Refining a nanobody against ferrous iron transport protein A

A binder for this site has to satisfy three kinds of surface at once. One is a loop with a proline and a phenylalanine, which calls for nonpolar contact. Another is a strand whose backbone can hydrogen bond with a partner running alongside it, while its side chains alternate between greasy and polar. The third is a patch with positive charge, where an acidic partner could help but a misplaced charge could hurt. The target is ferrous iron transport protein A from Lentisphaerota bacterium, and the sequence used may be one domain of it. The binder is a nanobody, a single antibody domain that makes contact mostly through three loops, CDR1 to CDR3.

Target sequence: MEKVLTGSEMTLADLPIGMKAVIVGMTDAMRGRKKFADAGMVAGTELAMEGHAPFGSLLRVRVMDSSLTLHKNDGANILVKAY
Starting nanobody: QVQLQESGGGLVQAGGSLRLSCAASGNTDNIRAMGWYRQAPGKERELVASITISGDTEYADSVKGRFTISRDNAKNTVYLQMNSLKPEDTAVYYCAALVLLYRSPDGGSELYREYWGQGTQVTVSS

This is the structural model for those sequences.
């Protein structure tokens, strides 16, 4: 389990609502990497956790100008550093 | 890119009804769900009702039995019929659409872009 401190690495799925983070990378299990990258989800990109969406296990995040919704499983494969 | 246009908001007395409409235009082929959210002053934006392309609906507990979401199958338009309105329903109502960007064959990985309208004010006076 990753630590939850300012500057610590964790998965996007574990990032508390209202917090911001920078994407560090993705695990080898990540699928659809090109589609996620096309949407702006690449190492170095800032994001904000805005909540959980009502349809199933979806996470709502803001990346640049876009509101994106992704499966919790995808969020568990995206490594972030909170700040 | 998808554009959403809300209409039908306004001022109504408690106990009254309003019907909101939201029309989607642009690249609408991959819209998988549309819905209504609302935000009252000092509160977080909350889901009111949603409908998927397959017709599945979801409602906030506070509106069940009073609000009905529906979709025009021939158009990318959704409606929110709001009956028995209360002052607590006063808020800006936003239309939203989820557009599929990626889904794995088993459905275990999904990515959507959310599009939002500019909102329409609903004010319910006592």
């Amino acid at each position: 389990m990753e630590k939850v401190l300012t500057g610590s690495e964790m998965t996007l799925a574990d990032l508390p609502i209202g917090m911001k983070a920078v994407i560090v990378g993705m695990t080898d299990a990540m699928r659809g990497r090109k589609k996620f990258a096309d949407a702006g989800m690449v190492a170095g990109t800032e994001l904000a956790m805005e909540g959980h969406a009502p349809f199933g296990s979806l996470l709502r995040v803001r990346v640049m100008d876009s509101s994106l919704t992704l499966h919790k499983n995808d969020g568990a494969n995206i490594l972030v550093k909170a700040y | 890119q998808v554009q959403l246009q809300e209409s039908g908001g306004g001022l109504v007395q408690a106990g009254g009804s309003l019907r909101l409409s939201c029309a989607a235009s642009g690249n609408t082929d991959n819209i998988r769900a549309m819905g209504w959210y609302r935000q009252a002053p000092g509160k977080e934006r909350e889901l009111v009702a949603s409908i998927t392309i397959s017709g599945d609906t979801e409602y906030a507990d506070s509106v069940k039995g009073r609000f009905t979401i529906s979709r025009d199958n021939a158009k990318n338009t959704v409606y929110l019929q709001m009956n028995s309105l209360k002052p607590e329903d006063t808020a800006v109502y936003y239309c939203a659409a989820l557009v599929l960007l990626y889904r794995s064959p088993d459905g275990g990985s999904e990515l959507y872009r959310e599009y939002w309208g500019q909102g329409t004010q609903v004010t319910v006076s006592s």

Residues are numbered sequentially along each chain as shown, not by an antibody scheme. Every effect described here rests on how a structure prediction model scored the interface; the structures are computed too, and nothing was measured.

In the starting model, the binder's CDR3 did most of the work. Its E110, Y112 and E114 paired backbone to backbone with the target's H71, T69 and S67. Its D106 formed a salt bridge with the target's R31, and its Y102 lay against R31, G32, K35 and F36. Across the site, the binder's A33, S50 and T52 touched the target's F55, while L47 from the framework met P54. Each variant below was built on the running best and compared with it.

The first variant carried G108->H, in CDR3. Basically, G108->H was predicted to push binding nowhere. The glycine had made only marginal contact with the target's R31, H71 and N73. The histidine's backbone gained a hydrogen bond to N73, but its new side chain found no steady partner, which may be why the larger residue brought no benefit. The starting design remained the running best.

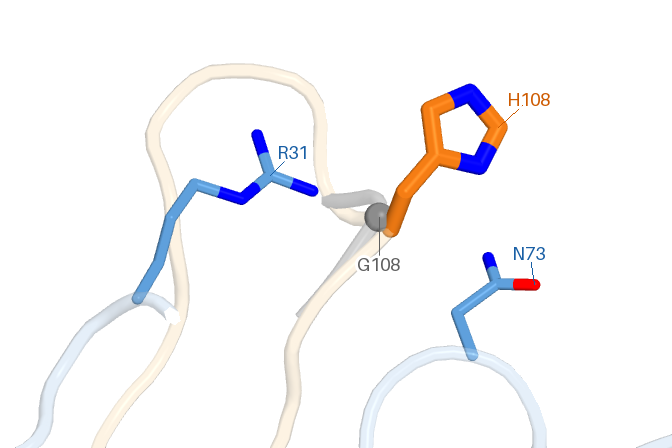
G108->H on the binder, with the old side chain in gray, the new one in orange and the target's R31 and N73 in blue. These views use one predicted model apiece and draw its polar contacts as dashes; the discussion ignores those that don't recur across predictions.

The next variant carried E114->Q, near the end of CDR3. With E114->Q, the overall complex was predicted to be more tightly bound. The glutamate had formed a salt bridge with the target's R60 and packed against it. Glutamine, similar in size but uncharged, gave up both, yet kept the backbone pairing with S67 and the hydrogen bond to T69. Elsewhere, the binder's E58 now touched P54, W116 touched R60, and the backbone of G108 bonded to N73. These gains may have outweighed the lost salt bridge, though the contacts alone don't settle it. This variant became the running best.

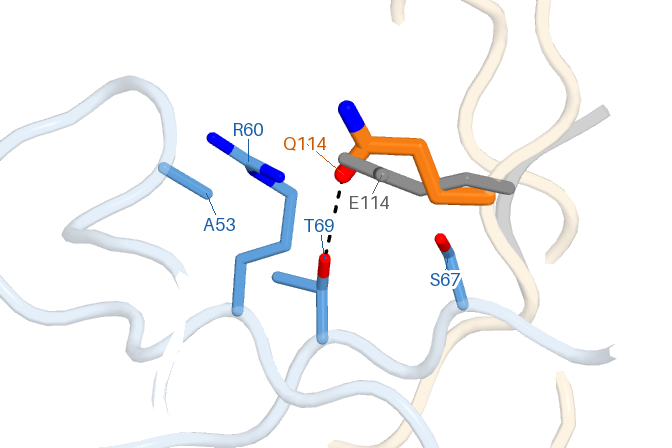
E114->Q on the binder, beside the target's A53, R60, S67 and T69.

Next came E110->H, in the middle of CDR3. Should the binder carry E110->H, its affinity for the target was predicted to fall. Both backbone links survived, the pairing with the target's H71 and the hydrogen bond to D74. What disappeared was the side chain's packing on H71, a likely contributor to the drop. New hydrogen bonds from the binder's Y102 to the backbone of G32 and from S109 to R31 did not make up for it, and G108 lost its bond to N73. The running best was unchanged.

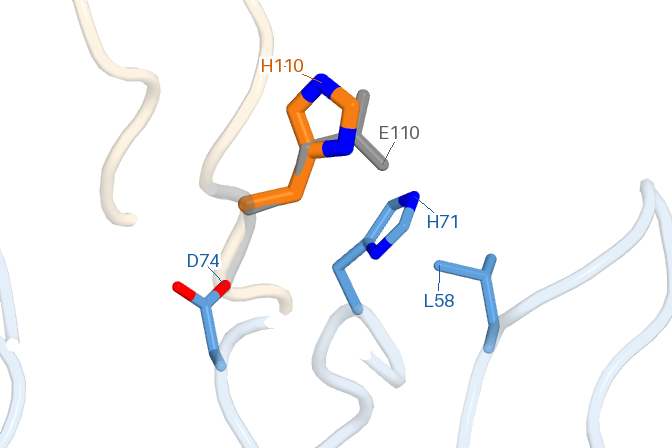
E110->H on the binder, beside the target's L58, H71 and D74.

The variant after that carried I53->S, in CDR2. Upon I53->S, the complex with the target was predicted to form as readily as before. Neither the isoleucine nor the serine made steady contact with the target, so exchanging a greasy side chain for a small polar one probably had little to act on. The running best stayed in place.

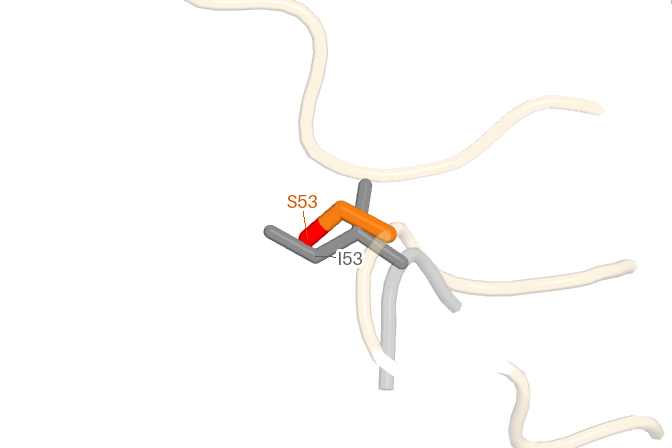
I53->S on the binder, where no target residue lies close enough to be drawn.

Two substitutions were then made together, S50->R in CDR2 plus L111->W in CDR3. In this binder, S50->R plus L111->W was predicted to reduce binding by a large margin. Beforehand, S50 had sat against the target's P54 and F55, and L111 against F36. The model could not place the new complex reliably, so there are no new contacts to interpret. Both replacements are much bulkier, and arginine also brings a charge to a nonpolar loop, so crowding is a plausible cause. The pair was never separated, and neither member can be singled out. The running best was kept.

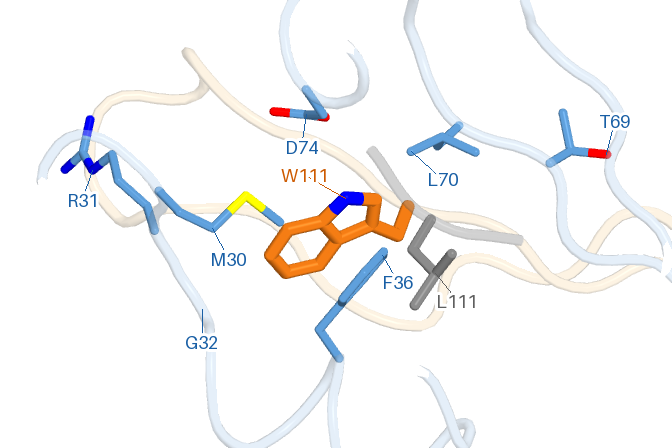
L111->W on the binder, beside target residues including R31, F36, L70 and D74.

The following variant carried A33->I, in CDR1. Basically, A33->I was predicted to push binding upward. Alanine had touched only the target's F55, whereas isoleucine reached both P54 and F55. A larger nonpolar side chain suits this greasy loop, which probably explains the gain, even though the binder's Y102 lost its contact with F36. This variant became the running best.

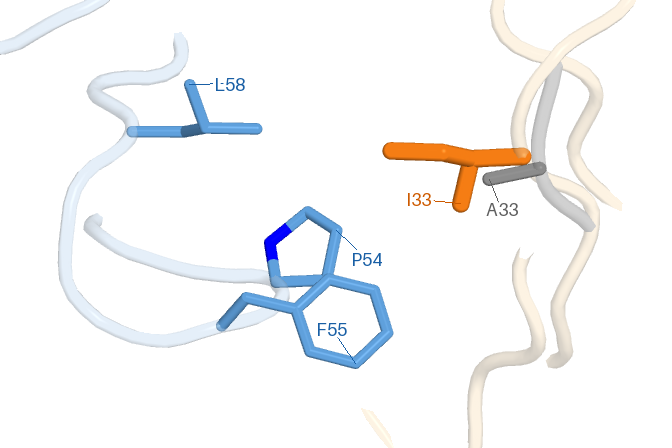
A33->I on the binder, beside the target's P54, F55 and L58.

G108->H was then tested on this new background. With G108->H, the overall complex was predicted to be just as tightly bound. Here the glycine's backbone already hydrogen bonded to the target's N73, and the histidine's backbone did the same. The side chain added no steady contact of its own, which fits the flat result. The running best did not change.

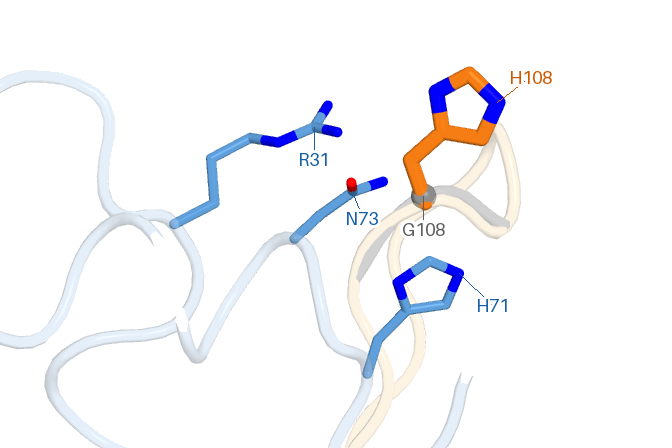
G108->H on the later background, beside the target's R31, H71 and N73.

The next variant combined R103->E plus S109->L, both in CDR3. Should the binder carry R103->E plus S109->L, its affinity for the target was predicted to fall steeply. R103 had made no steady contact, while S109 had hydrogen bonded to the target's D74. Leucine's side chain cannot form such a bond, which may have contributed, but the glutamate also reversed a charge nearby. With no reliable placement of the complex and no separate test, the blame cannot be divided. The running best held.

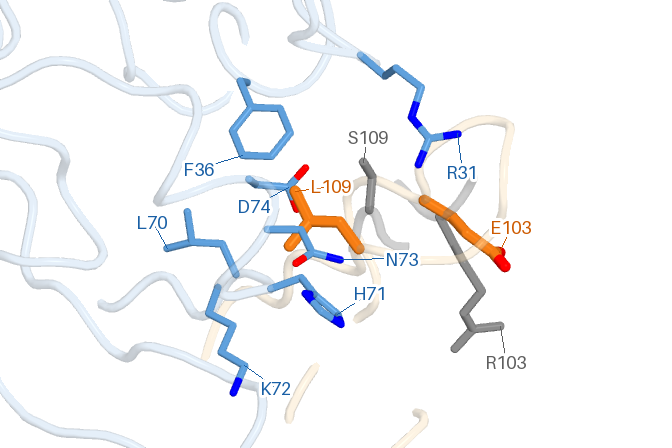
S109->L and R103->E laid onto the earlier design's pose, beside target residues including R31, K72, N73 and D74.

L101->Q followed, near the start of CDR3. Upon L101->Q, the complex with the target was predicted to form far less readily. The leucine had only grazed the target's K35 and A39, and the glutamine touched neither steadily. The larger losses lay elsewhere: the binder's Y102 came away from R31 and G32, and D106 lost its salt bridge with R31. Two gains, a backbone hydrogen bond from S109 to K35 and packing of L111 on L70, did not compensate. Replacing a nonpolar side chain with a polar one may have disturbed the loop as a whole. The running best remained.

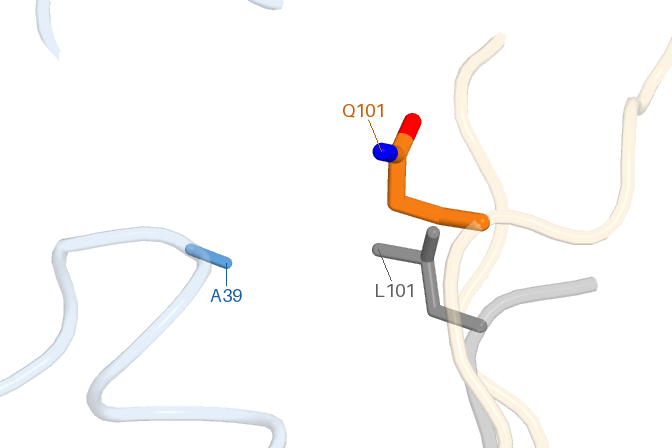
L101->Q on the binder, beside the target's A39.

The next variant paired D29->S in CDR1 plus L98->N in CDR3. In this binder, D29->S plus L98->N was predicted to boost binding. Position 29 had no steady contact before or after. At 98, leucine had packed on the target's P54 and T69, while asparagine hydrogen bonded to T69, a polar match for a polar residue. The binder's L47 also gained A53, but S50 lost P54, Y112 lost its packing on T69, and Q114 lost its hydrogen bond there. The gain belongs to the pair, since neither substitution was tried alone. This variant became the running best.

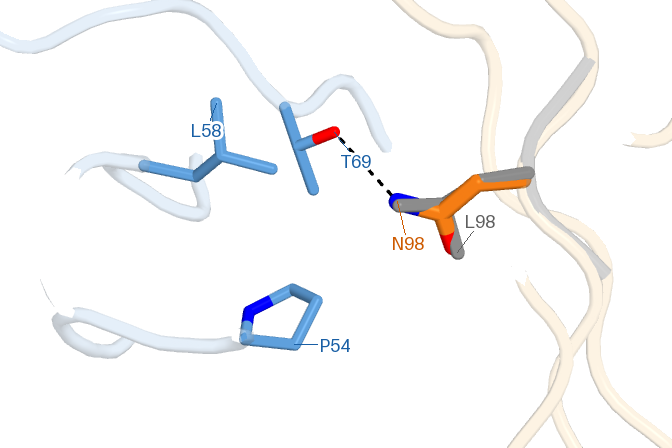
L98->N on the binder, beside the target's P54, L58 and T69.

Y112->K came next, in CDR3. Basically, Y112->K was predicted to push binding sharply downward. The tyrosine had packed on the target's L58 and paired through its backbone with T69. Lysine kept the backbone pairing but lost L58, plausibly because a charged chain is a poor partner for leucine. The binder's I33 also lost P54 and F55, and L47 lost A53. The running best was retained.

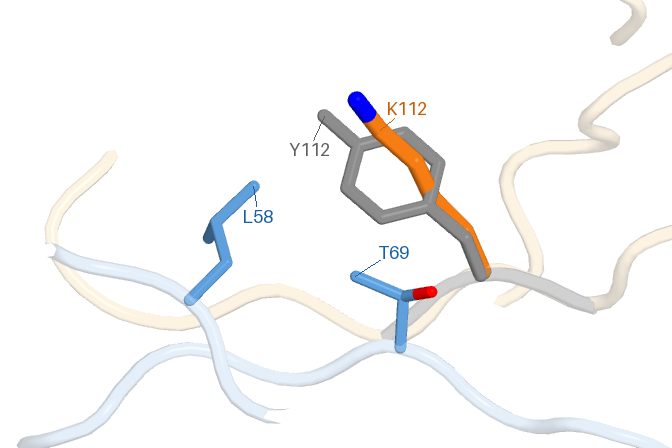
Y112->K on the binder, beside the target's L58 and T69.

The following variant carried E110->Q. With E110->Q, the overall complex was predicted to be about as tightly bound as before. Glutamine preserved everything the glutamate had done: the backbone pairing with the target's H71, the packing on H71 and the backbone hydrogen bond to D74. The two side chains are close in size, so the negative charge appears to matter little here. The running best stayed as it was.

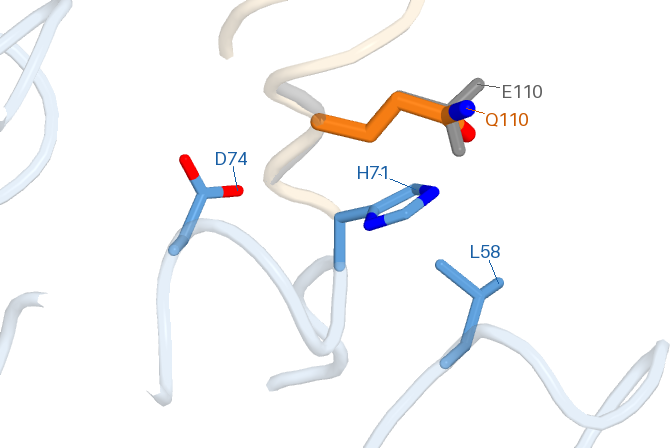
E110->Q on the binder, beside the target's L58, H71 and D74.

Position 112 was then changed by Y112->L. Should the binder carry Y112->L, its affinity for the target was predicted to fall. The backbone pairing with the target's T69 persisted, but the side chain now packed on T69 instead of L58. Leucine is nonpolar yet smaller than tyrosine and without a ring, so greasiness alone was probably not enough. The running best stood.

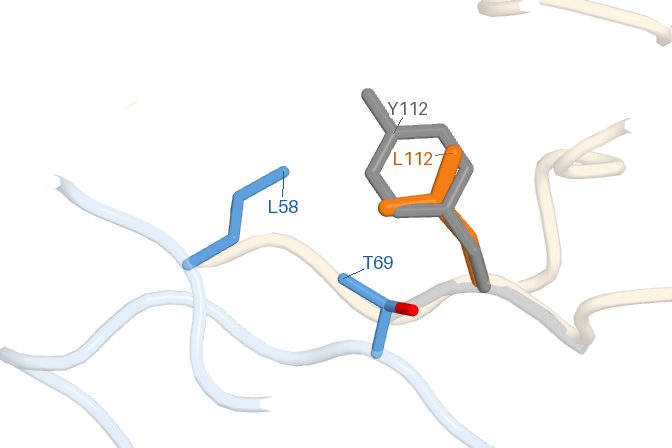
Y112->L on the binder, beside the target's L58 and T69.

Y112->F was tested next. Upon Y112->F, the complex with the target was predicted to form about as readily. Phenylalanine kept both the packing on the target's L58 and the backbone pairing with T69. It differs from tyrosine only by the missing hydroxyl, which therefore seems dispensable. The running best was left unchanged.

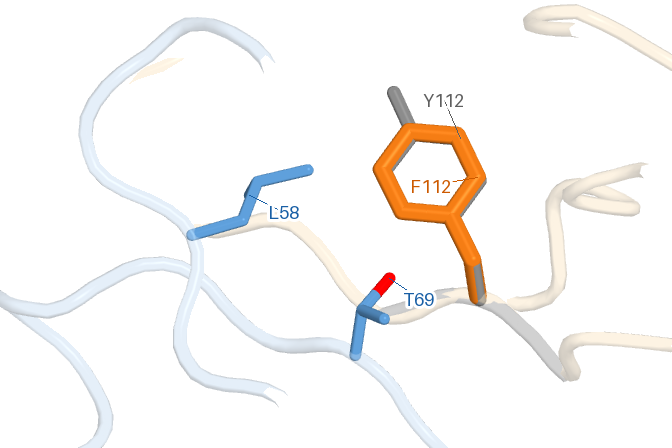
Y112->F on the binder, beside the target's L58 and T69.

Another variant joined E58->V in CDR2 plus N98->Y in CDR3. In this binder, E58->V plus N98->Y was predicted to reduce binding greatly. The glutamate's side chain had hydrogen bonded to the backbone of the target's F55 and packed on that residue; valine, unable to make that bond, kept only the packing. At 98, tyrosine packed on P54 and T69 but lost asparagine's hydrogen bond to T69. Although the binder's Y112 gained T69, I33 lost P54 and L47 lost A53. Which substitution did more harm is unknown. The running best was not replaced.

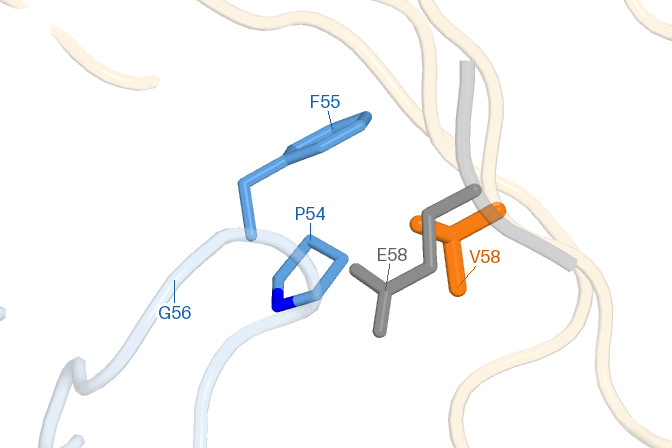
E58->V on the binder, beside the target's P54, F55 and G56.

The last variant combined D106->S plus Y112->I, both in CDR3. Basically, D106->S plus Y112->I was predicted to push binding far downward. The aspartate had held a salt bridge with the target's R31, which uncharged serine cannot form. Isoleucine, like leucine, lacks tyrosine's ring. Either change could have hurt, but the model gave no dependable placement and the two were not separated. The running best was final.

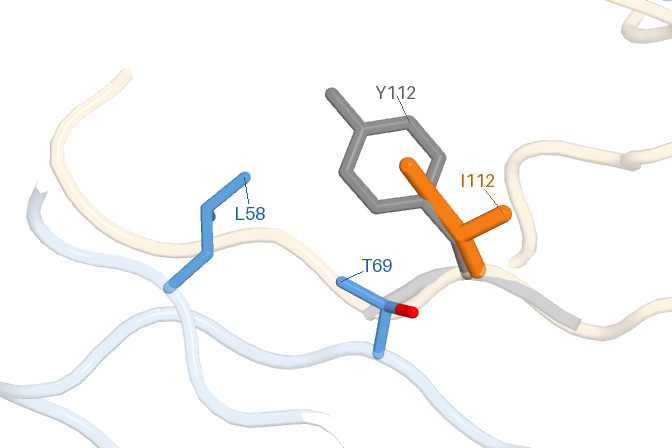
Y112->I on the binder, beside the target's L58 and T69.

The overall best design therefore carried A33->I, E114->Q and the pair D29->S plus L98->N, and was predicted to bind far better than the start.

Final nanobody: QVQLQESGGGLVQAGGSLRLSCAASGNTSNIRIMGWYRQAPGKERELVASITISGDTEYADSVKGRFTISRDNAKNTVYLQMNSLKPEDTAVYYCAANVLLYRSPDGGSELYRQYWGQGTQVTVSS

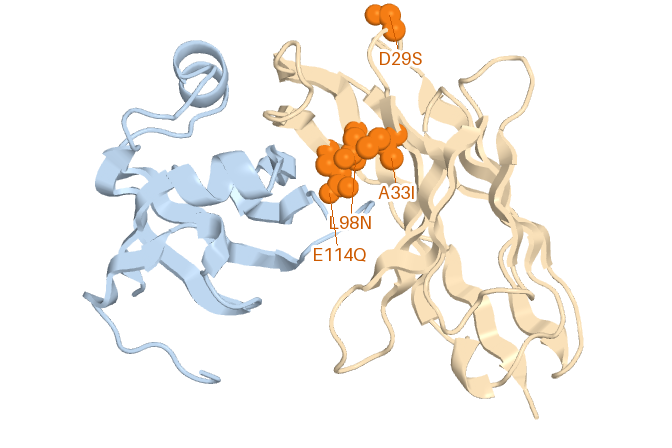
The whole final complex, with the target in pale blue, the binder in pale orange and the side chains that differ from the start as orange spheres.

What does this target want from a binder? At the loop formed by its P54 and F55, the predictions favor a nonpolar side chain at binder position 33, with isoleucine ahead of alanine. Along its strand, they favor an aromatic residue at 112 to cover L58: tyrosine and phenylalanine were level, leucine was worse and lysine far worse. At 110, side-chain packing on H71 seems to count for more than charge, since glutamine matched glutamate and histidine did not. At 114, neutral glutamine was favored over glutamate, even at the cost of a salt bridge with R60.

Other lessons are less certain. Asparagine at 98 was favored only together with serine at 29, and E58, S109 and D106 make sensible polar or charged contacts but were changed only alongside other residues. Keeping them is the cautious choice, as is avoiding the bulky pair of arginine at 50 and tryptophan at 111. Leucine at 101 deserves protection despite its slight contact, because a polar replacement was predicted to be very costly. Positions 53 and 108 tolerated the changes tried, but offered no predicted gain.